One glutamate sets the character of this site. It lies in a strand of the target, next to a tryptophan and a phenylalanine, so a binder residue reaching it must suit both a negative charge and aromatic neighbours. The target is an ASCH domain-containing protein from Enterococcus, and the binder is a nanobody. In what follows, both the structures and the effects on binding are computed inferences, not measurements.

Target: MADETREPKIKDSQIQAFWQRFLKVNPRKQSALSYEDAWSFGDTPQMADELAALVLAGKKTATTSAAALYEIEQEALPQSGTYSVLLNGSDVPKAVLYLESVSIVPFDEVTAAFAFLEGEGDRTLAYWCRVHEAFFRRAYASAGLSFHDQMLCVCEKFCVVYQEE

Starting nanobody: QVQLQESGGGLVQPGGSLRLSCAASGRISSSYSDSWFRQAPGKEREFVATAIWLLGKIFYADSVQGRFTVSRDNAKNTVYLQMNSLKPEDTAVYYCAIGKFLGGKWRIEYWGQGTQVTVSS

Co-folded model of the target and the binder:
């Protein structure tokens, strides 16, 4: 079959146009570059909108995902020094993020300081653990895996380098 | 290698109903989510509905809550969007989509081609 199983043209053209607008206002970045990925945060459209708003407000500067799922889903691990495009709950680009650091840590070793950077809820580790255990149980169940406290988390710290409005 | 094809769009009067279908060319029952989005000319793409099958839950945009219903056929590879009490504001191209989830972030992996829905007086 043809390669029409790849991402829809509408998604690619929206993200590409957004990226080009970023490049226009950041001339020193013109020789760069490409974005490595485009993602929404959370697992529902409403949460993705809420978490994107936290990023745009400067309250969320970190995100966590499940390390095992990158291999299962054939996704490359994120690398520090790269760019990504933040999508909202309607898959619309809202920001360009610069990935400042990536750490792979066991779930039960994520710190309160890191949980605060995620900016979610009351910004406590307890809230972070509750929400992320639920995320990981759902994501692991769809892949036939079980959650445990030693599972590895991909912990990313980032900053916003472009947004519109 | 999933390919999605929407069908069932068309012209309908306000207050009418349409049922959109999203047929997949592969097995999609293990996908994390099935979604419907829409985009009207000159507007940003808008979330319409998302089914997260493991949760047994379907989430709807406020603008369509109570009027639209998502279902799937167990015999299958088809997801449906039943649209009732249609309004001119529902006029858009409708897209189905399949999402993947990495435990804290997610992305639409496959998009359909889109089907036009026009609600006109």
């Amino acid at each position: 079959m043809a390669d029409e199983t790849r991402e829809p043209k509408i998604k690619d053209s929206q993200i590409q146009a957004f990226w080009q607008r970023f490049l226009k206002v950041n001339p020193r970045k013109q020789s760069a570059l490409s974005y490595e990925d485009a993602w929404s945060f959370g697992d529902t459209p409403q949460m993705a909108d809420e978490l994107a708003a936290l990023v745009l407000a400067g309250k969320k500067t970190a995100t966590t995902s499940a390390a095992a799922l990158y291999e299962i889903e054939q996704e490359a691990l994120p690398q520090s020094g790269t760019y990504s495009v933040l999508l909202n709950g309607s898959d619309v680009p809202k920001a360009v993020l610069y990935l400042e650091s990536v750490s792979i840590v066991p779930f039960d070793e994520v710190t309160a300081a890191f949980a605060f950077l995620e900016g979610e809820g009351d910004r406590t580790l307890a809230y972070w653990c509750r929400v992320h255990e639920a995320f990981f149980r759902r994501a692991y169940a769809s892949a036939g895996l079980s959650f445990h406290d030693q599972m590895l988390c991909v912990c990313e710290k980032f900053c916003v380098v472009y947004q519109e409005e | 290698q999933v390919q999605l094809q929407e069908s069932g769009g068309g012209l309908v009067q306000p207050g009418g109903s349409l049922r959109l279908s999203c047929a997949a060319s592969g097995r999609i029952s293990s996908s994390y989510s099935d979604s419907w989005f829409r985009q009207a000319p000159g507007k940003e793409r808008e979330f319409v509905a998302t089914a997260i099958w493991l949760l047994g839950k379907i989430f709807y945009a406020d603008s369509v809550q109570g009027r639209f219903t998502v279902s799937r056929d167990n015999a299958k590879n088809t997801v449906y969007l039943q649209m009732n009490s249609l309004k001119p504001e529902d006029t858009a191209v409708y897209y189905c989509a399949i999402g993947k989830f990495l435990g804290g972030k997610w992305r639409i992996e496959y998009w359909g081609q889109g089907t036009q829905v026009t609600v006109s007086s």

Residues are numbered sequentially along each chain, not by an antibody scheme. The glutamate is the target's E156, and the binder's K105, in CDR3, forms a salt bridge with it. Elsewhere in CDR3, K100 pairs with the target's E73 and E75, R107 pairs with the target's D37 and E75, and L102 packs on the target's W39, L69, Y70 and E73. In the framework, the binder's R45 pairs with the target's D91. Each mutant below is built on the best design so far, which changes only when a mutant is predicted to improve on it.

## T50→V and K105→Y

This mutant makes one swap in CDR2, T50→V, and one in CDR3, K105→Y. The pair is predicted to bind far more weakly, so the starting design stays the best design so far. At position 50 little changes: threonine and valine both pack on the target's P45. K105 packs on the target's W39, F41 and S65, hydrogen-bonds to Y70 and forms the salt bridge with E156. Y105 keeps the packing and adds T63, but offers E156 only a hydrogen bond. A likely reason for the loss is that tyrosine has no positive charge to pair with the glutamate.

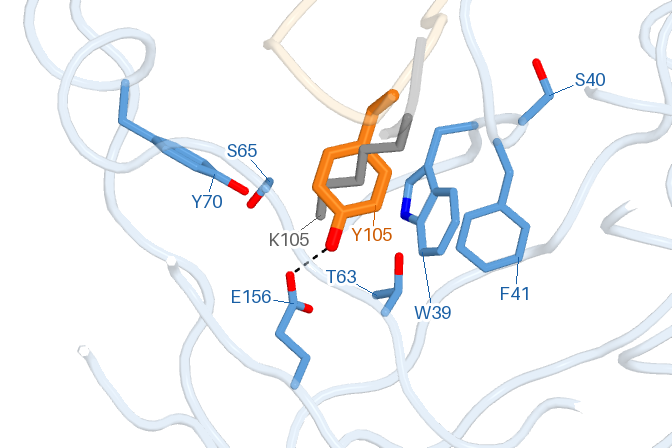
K105→Y beside the target's W39, F41, Y70 and E156, with the old side chain in gray, the new one in orange and target residues in blue. Here and below, any dashes link polar atoms that lie close in one sampled model; the description keeps to bonds found in a majority of the models.

## Y32→R and L55→I

Here Y32→R in CDR1 joins L55→I in CDR2. The mutant is predicted to bind more weakly, and the best design so far is unchanged. Y32 hydrogen-bonds to the target's D43 and packs on D43 and R138. R32 gives that up for a salt bridge with the target's E73. I55 still packs on R138, as L55 did. The new charge pair would seem favorable by itself, so the contacts do not explain the predicted loss, and neither swap can be singled out.

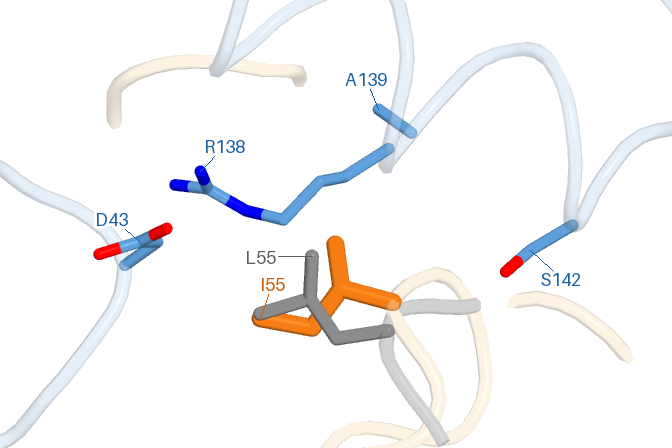
L55→I near the target's D43, R138, A139 and S142, with the old binder laid onto the new pose.

## L102→W and R107→D

Both swaps fall in CDR3: L102→W enlarges a greasy side chain, and R107→D reverses a charge. Predicted affinity decreases sharply, and the mutant is set aside. Before the change, L102 packs on the target's W39, L69, Y70 and E73 and pairs backbone to backbone with A66, while R107 forms salt bridges with D37 and E75. The mutant's predicted complex is too uncertain for new contacts to be read. One plausible factor is that D107 would bring a negative charge towards two acidic target residues. The part played by W102 stays open.

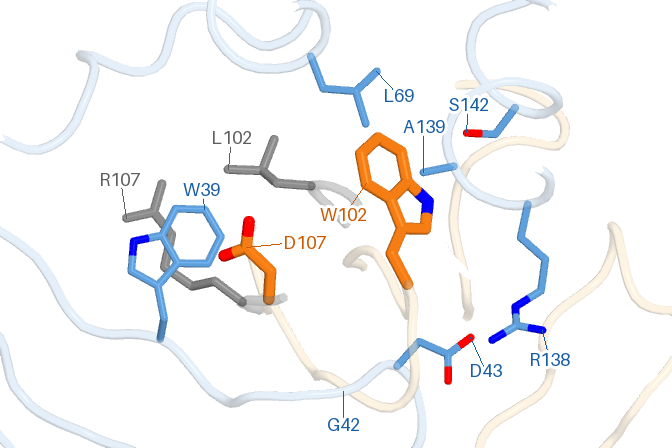
L102→W and R107→D near the target's W39, D43 and L69, with the mutant laid onto the earlier design's pose.

## L55→I and K105→S

L55→I returns, this time with K105→S. The combination is predicted to be highly damaging, and the best design so far stands. In that design, K105 holds the target's E156 by a salt bridge, hydrogen-bonds to Y70 and packs on W39, F41 and S65, while L55 packs on R138. No reliable placement emerges for the mutant, so its own contacts cannot be described. Serine is short and uncharged, and the loss of lysine's charge and reach probably contributes, though the two swaps were not separated.

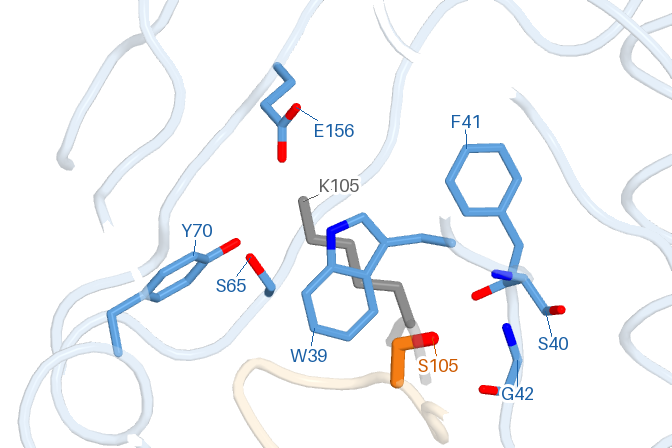
K105→S near the target's W39, F41, Y70 and E156, with the mutant laid onto the earlier design's pose.

## Y32→M and G103→E

This mutant swaps Y32→M in CDR1 and G103→E in CDR3. Together they are predicted to be tolerated, with affinity about the same, and the best design so far is kept. M32 makes no lasting contact, so the hydrogen bond to the target's D43 and the packing on D43 and R138 are gone. G103 merely skirts the target, whereas E103 packs on S65, A66, L69 and Y70 and hydrogen-bonds to the backbone of A66. The new contacts at 103 may offset those lost at 32, but the pair cannot show this.

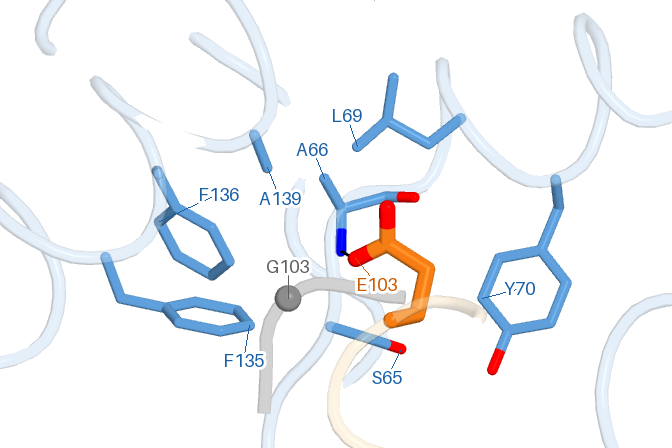
G103→E beside the target's S65, A66, L69 and Y70.

## G103→A and G104→K

Two neighbouring CDR3 glycines change at once, G103→A and G104→K. The result is a large predicted loss, and the mutant is not carried forward. A103 now packs on the target's S65, A66, L69 and F136. K104 keeps the backbone pairing with G42 and adds salt bridges with E118 and E120, although it also comes near the like-charged K60. Elsewhere, the binder's R45 loses its salt bridge with the target's D91. With so many contacts gained, the interface does not account for a drop of this size.

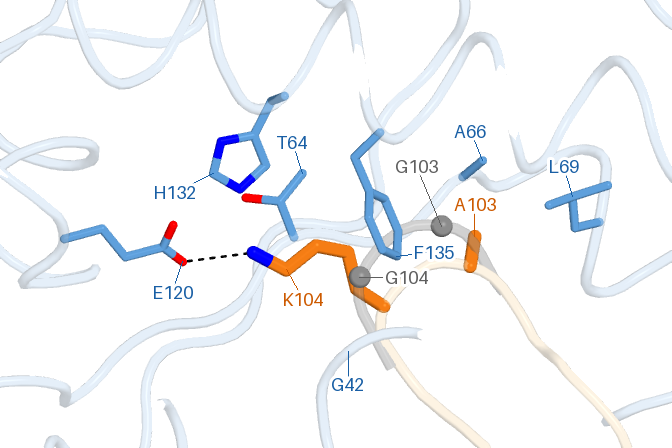
G103→A and G104→K near the target's G42, L69, E120, H132 and F135.

## G104→L and K105→Y

G104→L is paired with K105→Y, a swap already seen in other company. This mutant too is predicted to bind more weakly, and the best design so far remains in place. L104 keeps the backbone pairing with the target's G42 and adds packing on F135. Y105 still packs on W39 and F41 but replaces the salt bridge to E156 with a hydrogen bond. As before, the missing positive charge is a reasonable suspect, while any effect of L104 is hidden by the pairing.

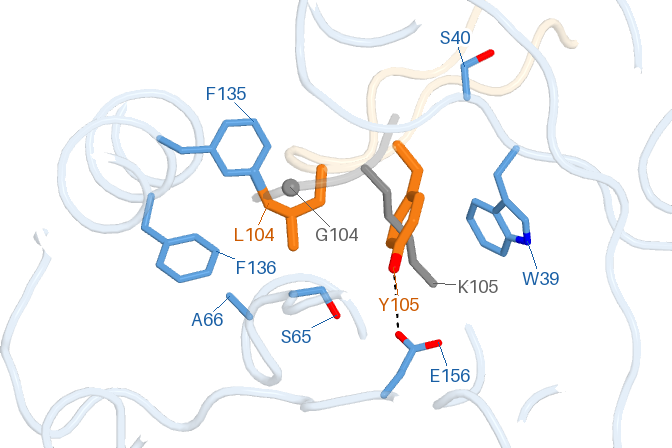
G104→L and K105→Y near the target's W39, F135 and E156.

## G103→N and W106→V

In CDR3, G103→N adds a polar side chain and W106→V trims a large aromatic one. The mutant is predicted to bind more tightly and becomes the best design so far. G103 had hardly met the target; N103 packs on S65, A66, L69 and Y70 and hydrogen-bonds to the backbone of A66. V106 gives up tryptophan's packing on the target's S40 and D43 but keeps the backbone pairing with S40. The polar contact made by N103 is a likely source of the gain, though V106 may share in it.

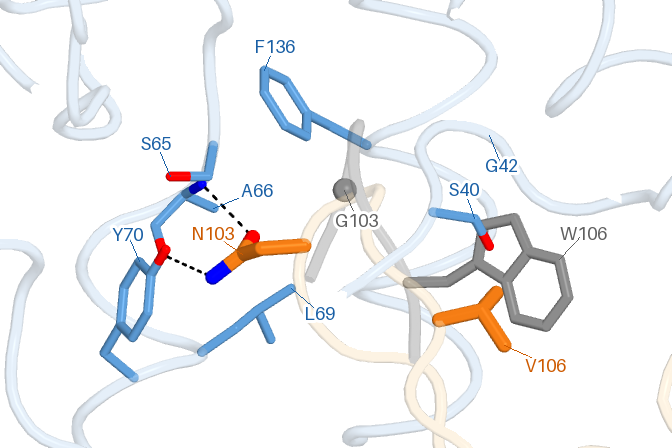
G103→N and W106→V near the target's S40, S65, A66, L69 and Y70.

## L102→F and K105→R

Built on N103 and V106, this mutant adds L102→F and K105→R, both in CDR3. Predicted affinity increases again, and the mutant becomes the best design so far. F102 packs on the same target residues as L102 did: L69, Y70, E73 and E75. R105 keeps the salt bridge with E156 and the packing on W39, but no longer packs on F41. The swaps preserve the greasy contact at 102 and the positive charge at 105, which fits the result; the contacts do not show why it improves.

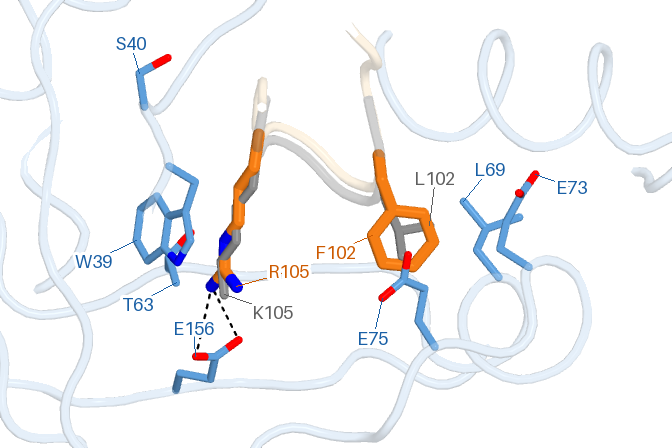
L102→F and K105→R near the target's W39, L69, E73, E75 and E156.

## F102→L and N103→L

F102→L restores the earlier leucine, while N103→L replaces a polar side chain with a greasy one. The mutant is predicted to bind more weakly, so F102 and N103 stay. L102 packs only on the target's E73 and E75, without the L69 and Y70 contacts of F102. L103 packs on L69, Y70 and E75, and its backbone hydrogen-bonds to E73, but the side-chain hydrogen bond from N103 to the backbone of A66 is gone. Losing that polar contact probably hurts, alongside the thinner packing at 102.

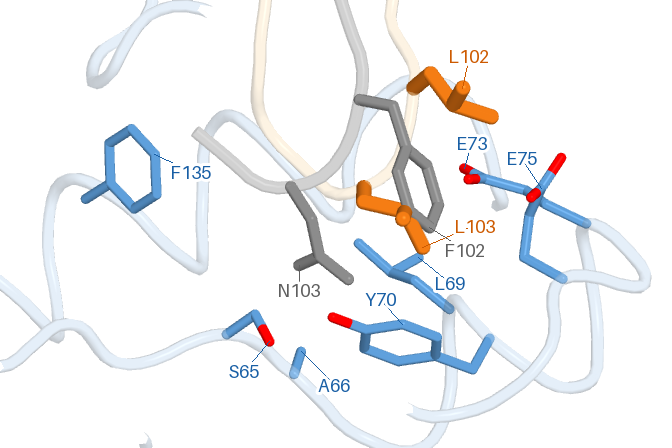
F102→L and N103→L near the target's A66, L69, Y70, E73 and E75.

## G104→H and R107→Q

This mutant combines G104→H with R107→Q, again in CDR3. It brings a predicted loss, and the best design so far is retained. H104 keeps the backbone pairing with the target's G42 and packs on F135. R107 forms salt bridges with D37 and E75; Q107 instead hydrogen-bonds to D37 and to the backbone of A38, and packs on W39. Glutamine is polar but uncharged, so weaker pairing with the two acids is a sensible explanation, with H104 as a possible contributor.

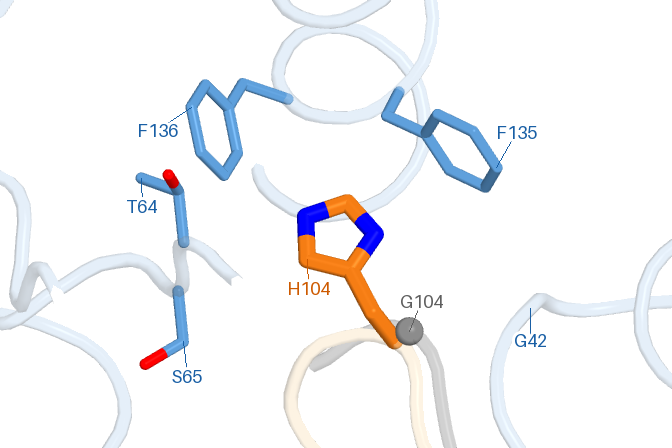
G104→H near the target's G42, S65, F135 and F136.

## F102→I and I108→T

F102→I removes an aromatic ring, and I108→T makes a nearby CDR3 residue polar. Predicted affinity decreases, and neither swap is kept. F102 packs on the target's L69, Y70, E73 and E75, whereas I102 packs on E75 alone. I108 lies only at the edge of K11 and D91, and T108 gains a hydrogen bond to D91. The smaller contact area at 102 may well outweigh that gain, since isoleucine lacks the flat ring of phenylalanine.

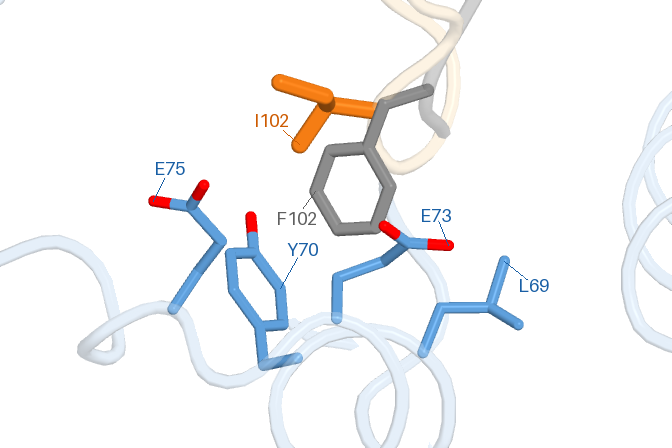
F102→I near the target's L69, Y70, E73 and E75.

## K100→M and Y110→H

K100→M removes a positive charge from CDR3, and Y110→H changes a residue near the loop's end. The mutant is predicted to be tolerated, with no clear change, and the best design so far is left as it is. K100 forms a salt bridge with the target's E75, while M100 makes no lasting contact. Neither Y110 nor H110 holds on to the target. R107 also pairs with E75 in the best design so far, which may be why losing K100's charge costs little here.

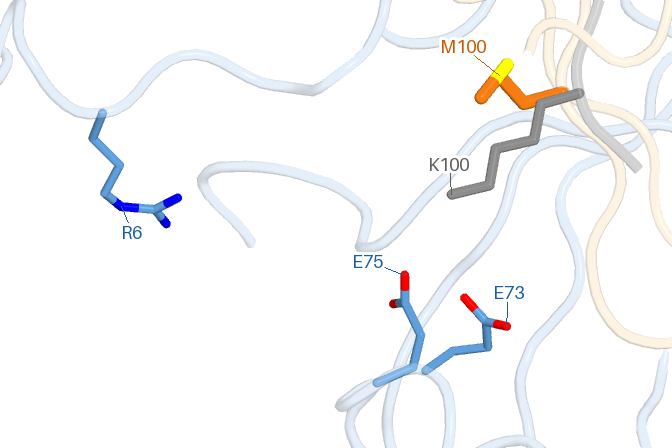
K100→M near the target's R6, E73 and E75.

## I52→S and E109→D

I52→S shortens a CDR2 side chain, and E109→D shortens an acidic one in CDR3. Binding is predicted to stay about level, so the best design so far does not change. I52 packs on the target's T44; S52 only grazes D43. At 109, neither acid makes a steady contact, and the negative charge is the same. The packing of I52 on T44 therefore appears to add little, unless the second swap masks a small effect.

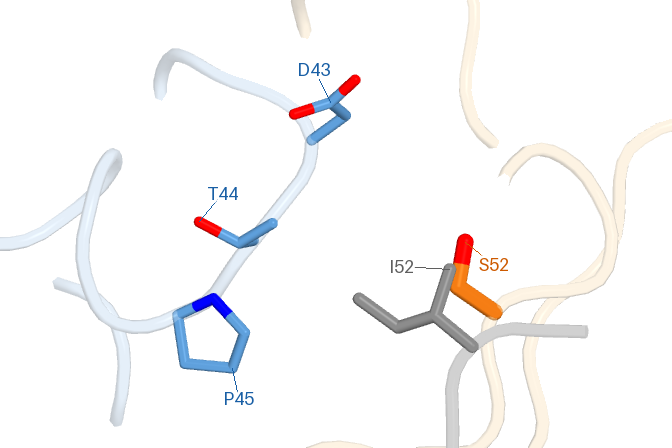
I52→S near the target's D43, T44 and P45.

## F59→H and N103→M

F59→H, in CDR2, is combined with N103→M, in CDR3. The pair is predicted to be damaging, and the best design so far holds. F59 packs on the target's T44 and P45, while H59 keeps only T44. M103 packs widely, on S65, A66, L69, F135 and F136, but lacks N103's hydrogen bond to the backbone of A66. More greasy contact does not seem to make up for the missing polar one, though H59 may also weaken the fit.

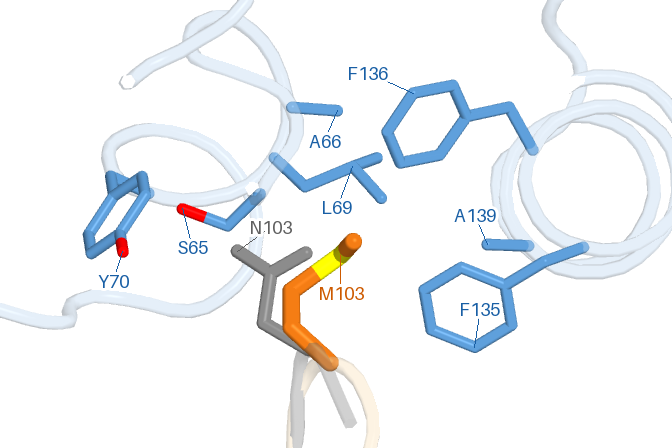
N103→M near the target's S65, A66, L69, F135 and F136.

## Y32→T and L55→V

The swaps are Y32→T in CDR1 and L55→V in CDR2. Predicted affinity is essentially unchanged, and the best design so far is not replaced. Y32 packs on the target's D43 and hydrogen-bonds to its backbone; T32 makes no steady contact. L55 only brushes T44, and V55 does not hold it either. The Y32 contact with D43 thus looks dispensable in this setting.

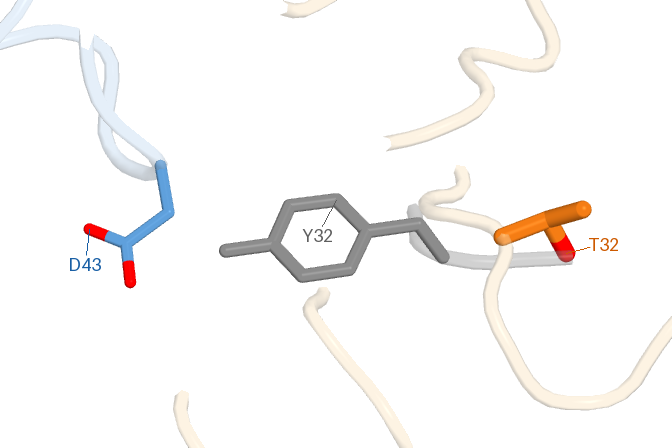
Y32→T near the target's D43.

## The best design overall

The best design overall carries L102→F, G103→N, K105→R and W106→V, and is predicted to bind far more tightly than the starting nanobody.

Final nanobody: QVQLQESGGGLVQPGGSLRLSCAASGRISSSYSDSWFRQAPGKEREFVATAIWLLGKIFYADSVQGRFTVSRDNAKNTVYLQMNSLKPEDTAVYYCAIGKFFNGRVRIEYWGQGTQVTVSS

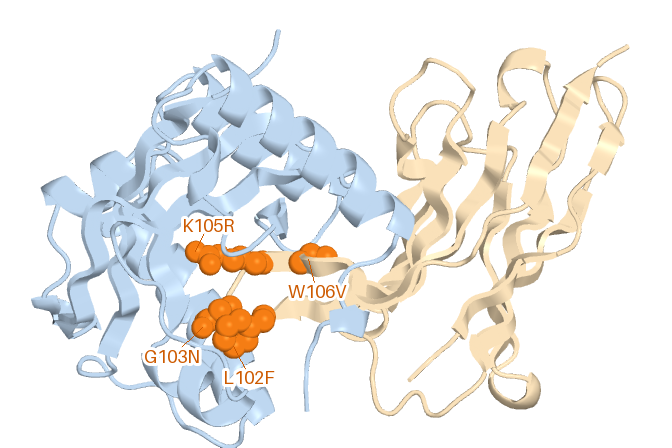
The whole final complex, with the target in pale blue, the binder in pale orange and the side chains that differ from the start as orange spheres.

## What this target wants from a binder

The predictions favor a CDR3 that carries most of the interface. At 105 they favor a long, positively charged side chain facing the target's E156: lysine and arginine appear in the favored designs, while every mutant with tyrosine or serine there is predicted to lose. At 107, arginine suits the acidic pair D37 and E75; the mutants with aspartate or glutamine fare worse, though always beside a second swap.

At 102, phenylalanine is favored for packing on L69, Y70, E73 and E75. Leucine and isoleucine make fewer contacts when they replace it, and tryptophan remains unresolved. At 103, asparagine is favored, with its hydrogen bond to the backbone of A66. Greasy replacements do worse in combination, while glutamate, which makes the same bond, brings no overall gain. Glycine at 104 is best left alone: lysine, leucine and histidine all come with predicted losses, none of them isolated. Valine at 106 is compatible with the favored design, keeping the backbone pairing with S40.

Positions 32, 52, 55 and 100 look more forgiving, although arginine at 32 accompanied a loss. Above all, the predictions advise against giving up positive charge opposite E156, and against counting new contacts as proof of tighter binding.